Scientist: The target is a PRC-barrel domain-containing protein from Bacillaceae.

Target sequence: METLLNLQTKEIVSVETGARMGYIIDLEIDVDSGLITDIIVGNRSSLAHLFNKRDEIIIPWEKIITLGNDVILVK

Starting minibinder: SPELLTFEDILRNPEDVEYLRERLAEEGDEEAREKLREIDRLIELYRRYEEENGEPPPPEEARRIRRRVFPGGRKRRIRLRRRRQ

Predicted complex (target, then binder):
């Protein structure tokens, strides 16, 4: 079983584009089920935060395909 | 997939709990302090259930406990990393 501590260290990468999307910065939890529904992924670029806040990406938890040592692949 | 990790898995792993506490403490605002109190209360209620019943709460009881701790919402966002702004 995976741990949050390990997941937070991994970079999110799109399998469709190869784009490096950032790291998990927030989780969204459904209180009724106890399941994680989404991860919020943030870009580490400092310039993006100065001009606008469009560097956060919300990815449904079920879009996660594969866990590598350093990478999380998403659809 | 959803079975990779659940909120209860996080709360049952002392290292994950400590990670959450550290990230929320770094935020330092009232929202983060409220989330810490909620997480601590949830862990305590799960621990008490197990003490009293000899087993962790089954899914229905865990849901009832979560609803007591988070009465106002069906979704809860948990900040894992400090924003740099």
């Amino acid at each position: 079983m995976e741990t949050l501590l390990n997941l937070q260290t991994k970079e999110i990468v799109s399998v469709e584009t190869g784009a490096r999307m950032g790291y998990i910065i927030d989780l969204e939890i459904d209180v009724d089920s106890g399941l994680i529904t989404d991860i919020i992924v943030g870009n580490r670029s400092s310039l993006a935060h100065l001009f606008n806040k469009r560097d956060e990406i919300i990815i449904p938890w079920e879009k996660i395909i594969t866990l590598g040592n350093d990478v999380i692949l998403v659809k | 997939s959803p079975e990779l990790l659940t909120f209860e898995d996080i709360l049952r792993n002392p290292e994950d709990v400590e990670y959450l506490r550290e990230r929320l403490a770094e935020e330092g605002d009232e929202e983060a302090r409220e989330k810490l109190r909620e997480i601590d209360r949830l862990i305590e209620l799960y621990r008490r259930y197990e003490e009293e019943n000899g087993e962790p709460p089954p899914p229905e009881e865990a849901r009832r406990i979560r609803r007591r701790v988070f009465p106002g919402g069906r979704k809860r966002r948990i900040r894992l990393r400090r924003r740099r702004q």

Colleague: All the structures and shifts in binding here come from computation, not measurement.

Scientist: What does R66->I do to the binder?

Colleague: Predicted binding is far weaker. From the binder's fourth helix, R66 hydrogen-bonds to the backbone of target loop residues V31, D32 and S33 and rests against G34. Isoleucine touches V31, but its side chain cannot donate hydrogen bonds, which probably explains the loss.

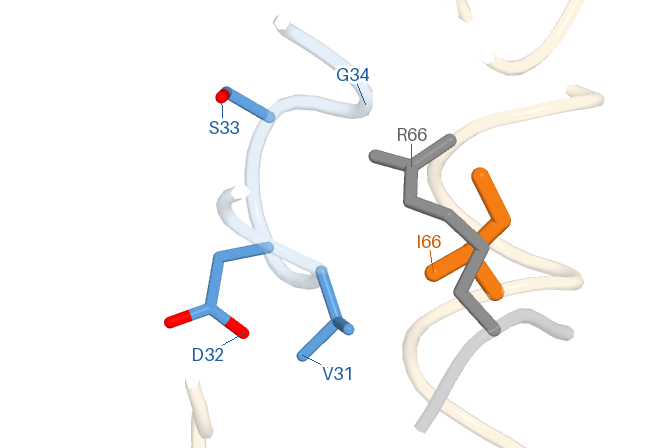
R66->I, with the old side chain in gray, the new one in orange, and target V31, D32, S33 and G34 in blue. Dashes in these pictures mark polar contacts in a single prediction; the discussion ignores those that don't recur across predictions.

Scientist: What about D16->L, in the second helix?

Colleague: That mutant is predicted to bind far worse. Binder D16 lies against target T3 and L4 and hydrogen-bonds to the backbone of target L4 and L5. Aspartate suits the start of a helix like this, where backbone NH groups need acceptors. Leucine offers none, though its modelled placement is too uncertain to interpret.

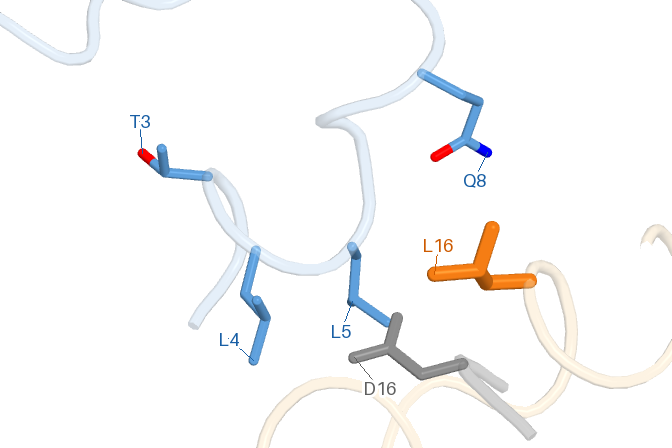
D16->L beside target T3, L4, L5 and Q8.

Scientist: And R63->Y, in the fourth helix?

Colleague: The prediction is about the same, so the starting design remains the incumbent. Both arginine and tyrosine lean against target D32, suggesting that this contact does not require a positive charge.

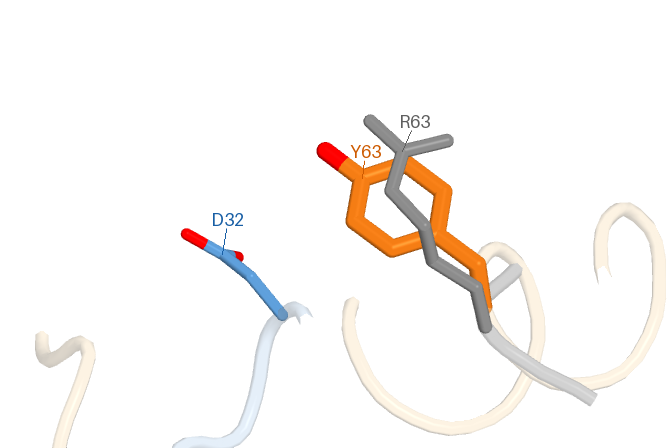
R63->Y beside target D32.

Scientist: How does R67->K fare, one turn along?

Colleague: It is roughly level with the incumbent by the score and is not kept. Lysine preserves the salt bridge to target D32, so either positive side chain seems to serve.

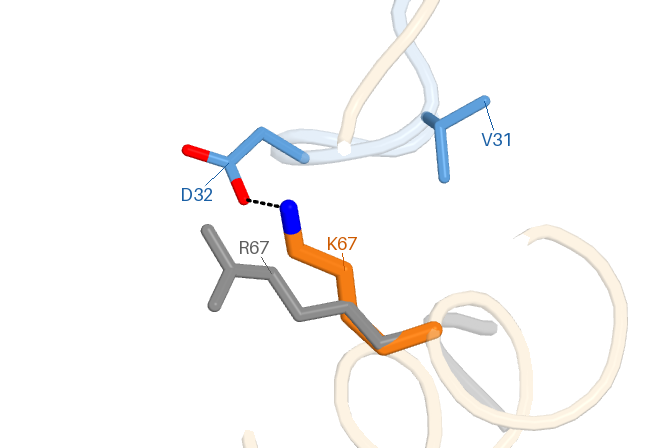
R67->K with target V31 and D32.

Scientist: What happens with R66->Y?

Colleague: It is far inferior by the score. Tyrosine touches target V31 but loses arginine's hydrogen bonds to the loop backbone, and binder P2 and L80 lose contact with target W61 and I25, respectively. A ring with a hydroxyl apparently cannot replace arginine's spread of donors.

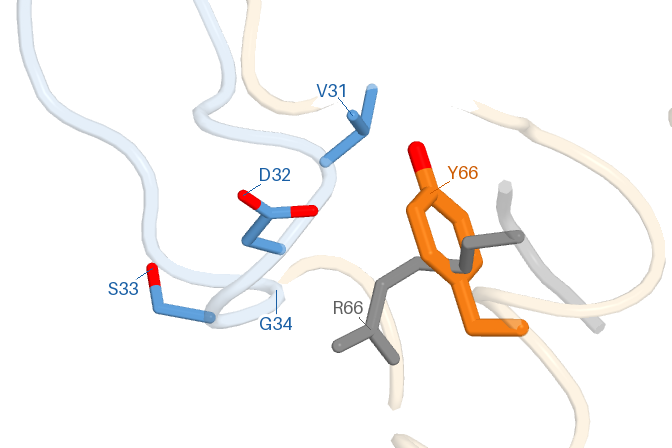
R66->Y with target V31, D32, S33 and G34.

Scientist: What about E3->A, in the N-terminal loop?

Colleague: Predicted binding hardly moves, and the incumbent stays. Binder E3 only grazes target M1, and alanine has no consistent partner, so there seems little to lose.

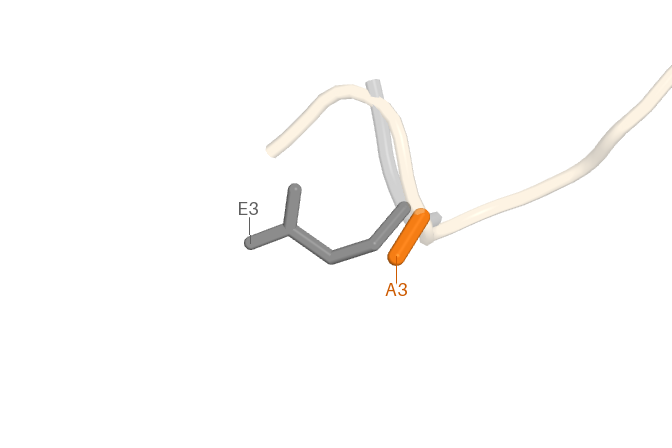
The binder's E3->A change in close-up.

Scientist: And L5->S, in the same binder loop?

Colleague: The mutant is predicted to bind worse. Binder L5 nestles against target I36 and W61. Serine gives up that nonpolar contact, while a backbone hydrogen bond to I36 appears and its neighbours gain hydrogen bonds too. These evidently do not make up for the leucine.

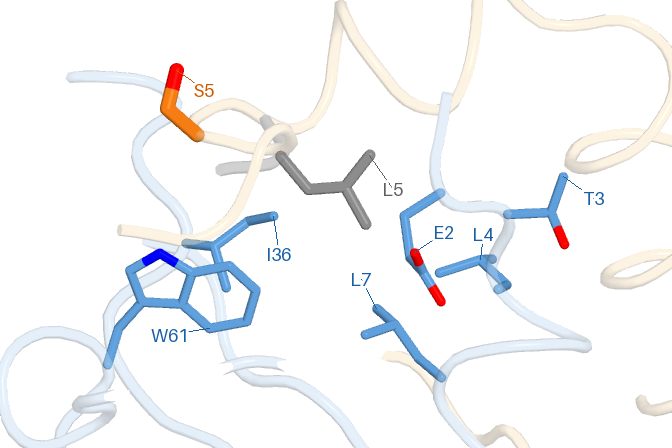
L5->S among target E2, T3, L4, L7, I36 and W61.

Scientist: What does D16->G give?

Colleague: Much weaker predicted binding. Glycine merely brushes target L4, and the hydrogen bonds to the backbone of target L4 and L5 vanish. Since both glycine and leucine do badly, the missing carboxylate is a likelier cause than crowding.

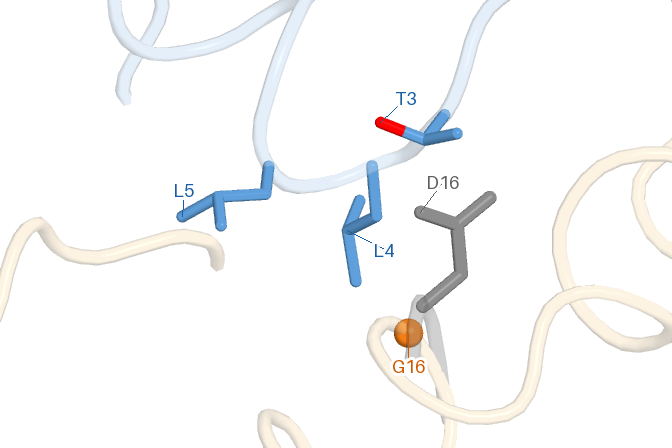
D16->G beside target T3, L4 and L5.

Scientist: How about L4->P, in the binder's N-terminal loop?

Colleague: Predicted binding is stronger, and this mutant becomes the incumbent. Proline sits against target W61 as leucine does, while binder L5 loses its contact with W61. The contacts do not explain the gain, though proline may restrict the loop to a useful shape.

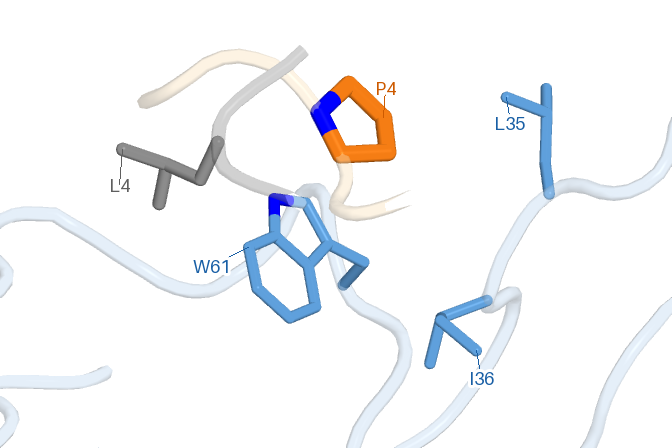
L4->P near target L35, I36 and W61, with the old binder laid onto the new pose.

Scientist: With P4 in place, what does D16->L do?

Colleague: It is far inferior to the incumbent by the score. Leucine touches target Q8 in place of aspartate's bonds to the helix backbone, and binder Y19 loses contact with target L4 and L5. D16 may therefore also help position its neighbours.

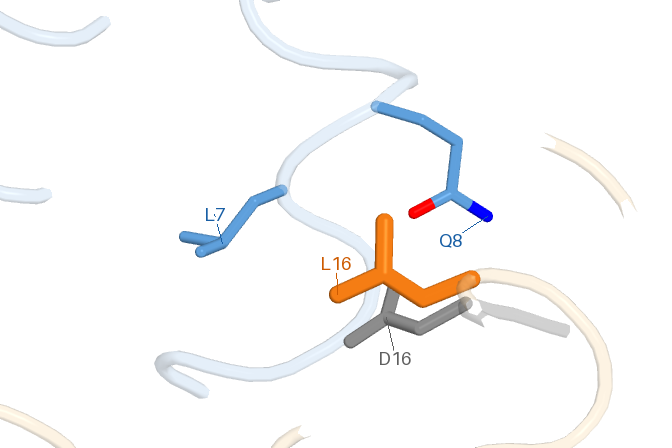
D16->L near target L7 and Q8, with the old binder overlaid on the new pose.

Scientist: And R66->Y on this background?

Colleague: Predicted binding is much weaker. Tyrosine keeps arginine's contacts with target V31 and G34, but not the hydrogen bonds to the backbone of V31, D32 and S33. That points to those bonds as the important part.

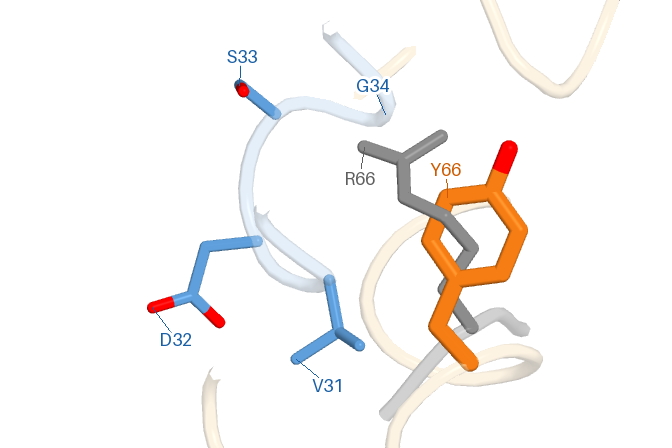
R66->Y beside target V31, D32, S33 and G34.

Scientist: What about R76->Y, just before the binder's strand?

Colleague: It is predicted to bind about as well, and is not adopted. Either residue hydrogen-bonds to target I29 from backbone to backbone, which plausibly leaves the side chain free to vary.

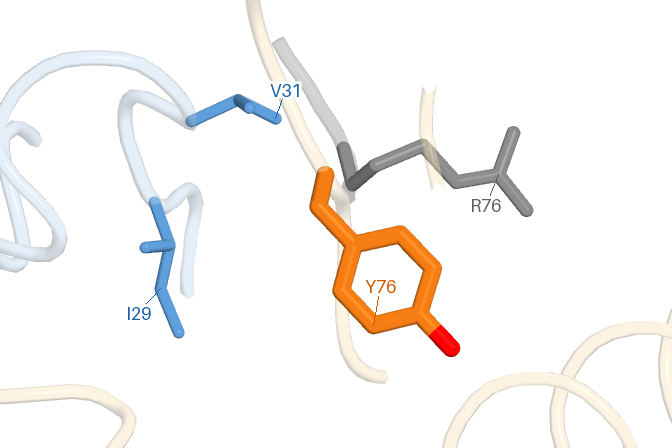
R76->Y with target I29 and V31.

Scientist: How does S1->F turn out?

Colleague: It is inferior by the score. Binder S1 rests against target E62, whereas phenylalanine only skims E62 and I64. Binder P2 also loses contact with target W61, so the bulky ring may unsettle this end of the chain.

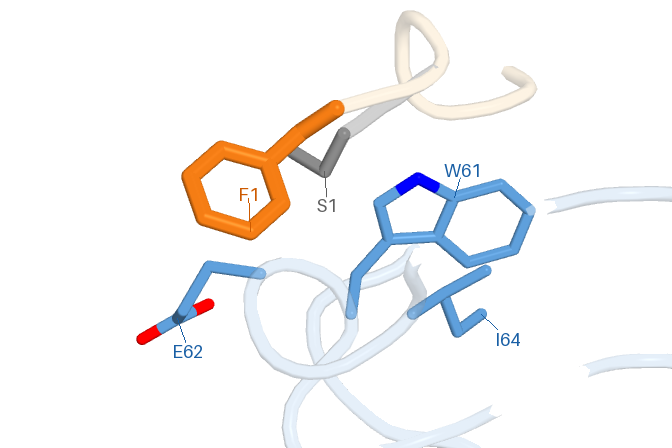
S1->F near target W61, E62 and I64.

Scientist: What does R67->K do alongside P4?

Colleague: Predicted binding is essentially unchanged, so R67 stays. The salt bridge to target D32 again survives. Binder R83 gains salt bridges to target D26 and E56, without evident benefit.

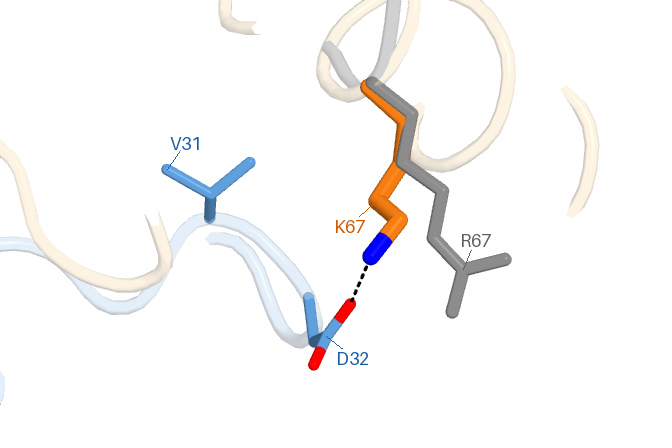
R67->K beside target V31 and D32.

Scientist: And R82->K, in the C-terminal tail?

Colleague: That is about even by the score and is not carried forward. Arginine touches target Y23 while lysine finds no lasting partner, so that contact appears dispensable.

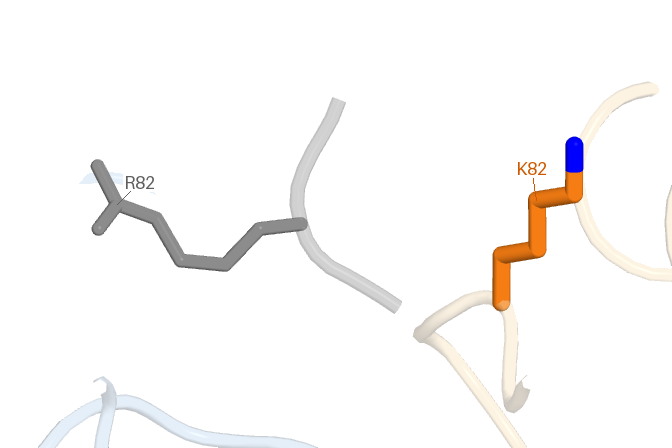
R82->K, with the old binder laid onto the new pose.

Scientist: What about R83->Q, next door?

Colleague: There is no real difference in predicted binding, and the incumbent stands. Here binder R83 has only a glancing contact with target Q8, and glutamine makes no stable one, consistent with a minor role.

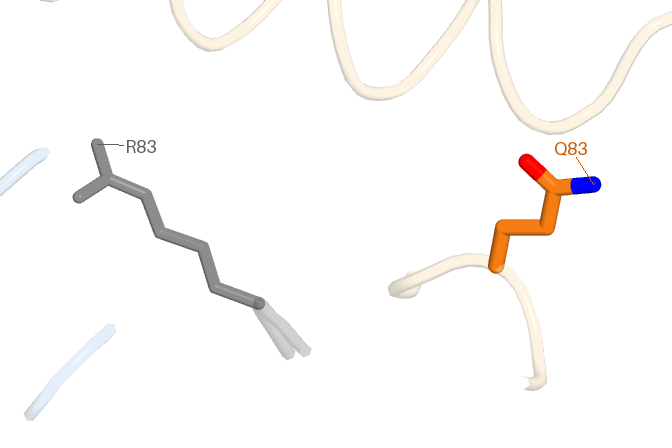
R83->Q, with the old binder superimposed on the new pose.

Scientist: What happens with R81->F, also in the tail?

Colleague: This mutant is predicted to bind better and becomes the incumbent, retaining P4. Arginine only brushes target Q8 and I25. Phenylalanine lies against target D26 and hydrogen-bonds to it through its own backbone.

The binder's strand also slides along the target by two residues. Binder R76 now pairs with target V31 instead of I29, binder I78 with target I29, and binder L80 with target L27. Binder R76 gains a salt bridge to target D32, and binder R23 a hydrogen bond to the backbone of target I25, while binder L20 leaves target L4. The gain may owe something to this rearrangement as well as to the ring.

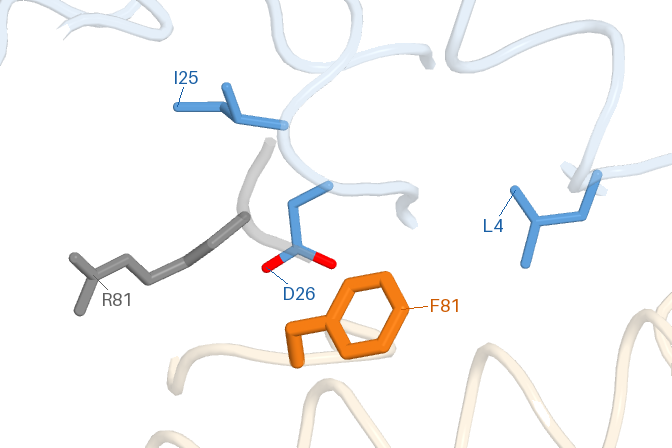
R81->F near target L4, I25 and D26, with the old binder laid onto the new pose.

Scientist: How about E30->P, in the binder's third helix?

Colleague: Predicted binding stays about level, and the change is not kept. Neither residue has a consistent contact with the target. The salt bridge from binder R76 to target D32 disappears, which suggests it is not essential.

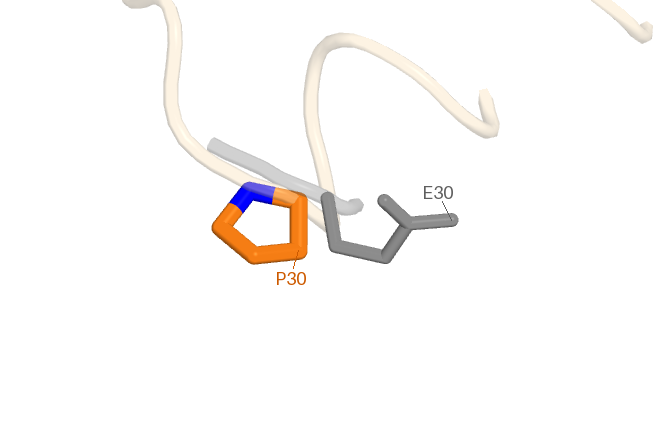
The binder's E30->P change in close-up.

Scientist: And E27->N, in the second helix?

Colleague: It roughly ties by the score, leaving the incumbent in place. Neither side chain steadily engages the target. Elsewhere, binder R74 replaces R76 as the backbone partner of target V31, and binder R23 loses its bond to target I25. That cautions against crediting those particular contacts for the gain from R81->F.

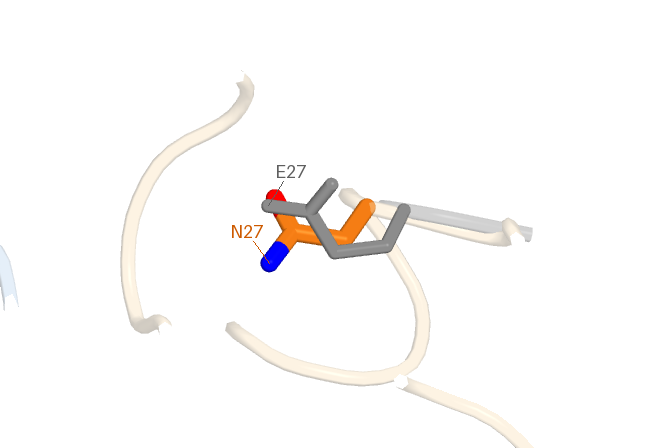
The binder's E27->N change in close-up.

Scientist: Which design comes out best overall?

Colleague: It is L4->P/R81->F, which is predicted to bind far better than the start, with a confidently modelled interface.

Its sequence: SPEPLTFEDILRNPEDVEYLRERLAEEGDEEAREKLREIDRLIELYRRYEEENGEPPPPEEARRIRRRVFPGGRKRRIRLFRRRQ

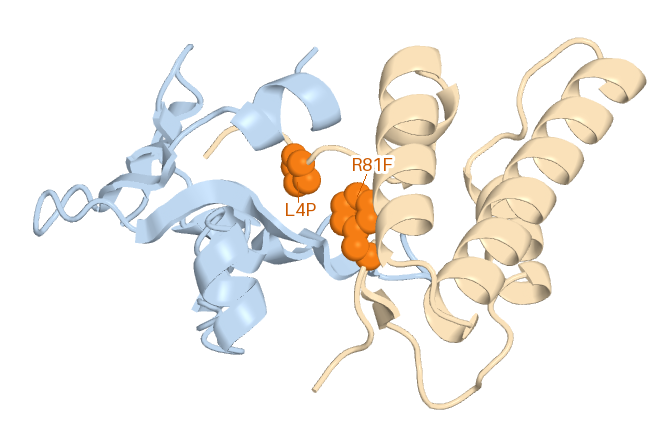
The whole final complex, with the target in pale blue, the binder in pale orange, and the side chains of L4->P/R81->F as orange spheres.

Scientist: So what does this target want from a binder?

Colleague: Above all, the predictions favor side chains that hydrogen-bond to its exposed backbone. Binder D16 supplies an acceptor for the helix start at target L4 and L5, and binder R66 supplies donors for the target loop from V31 to S33. They strongly disfavor leucine or glycine at 16, and isoleucine or tyrosine at 66.

In the binder's N-terminal loop, near target W61, they favor proline over leucine at 4, leucine over serine at 5, and small serine over bulky phenylalanine at 1. At the other end, they favor phenylalanine at 81, beside target D26, just beyond a stretch that pairs backbone to backbone with the target's strand.

The modelled interface also has nonpolar contacts from binder F7 and L80 to target I29, binder I10 and Y19 to target L4, and binder F70 and I78 to target V31, though no mutant tests those positions. There is latitude elsewhere in the binder: lysine at 67 keeps the salt bridge to target D32, and the changes tried at 3, 27, 30, 63, 76, 82 and 83 leave predicted binding about the same.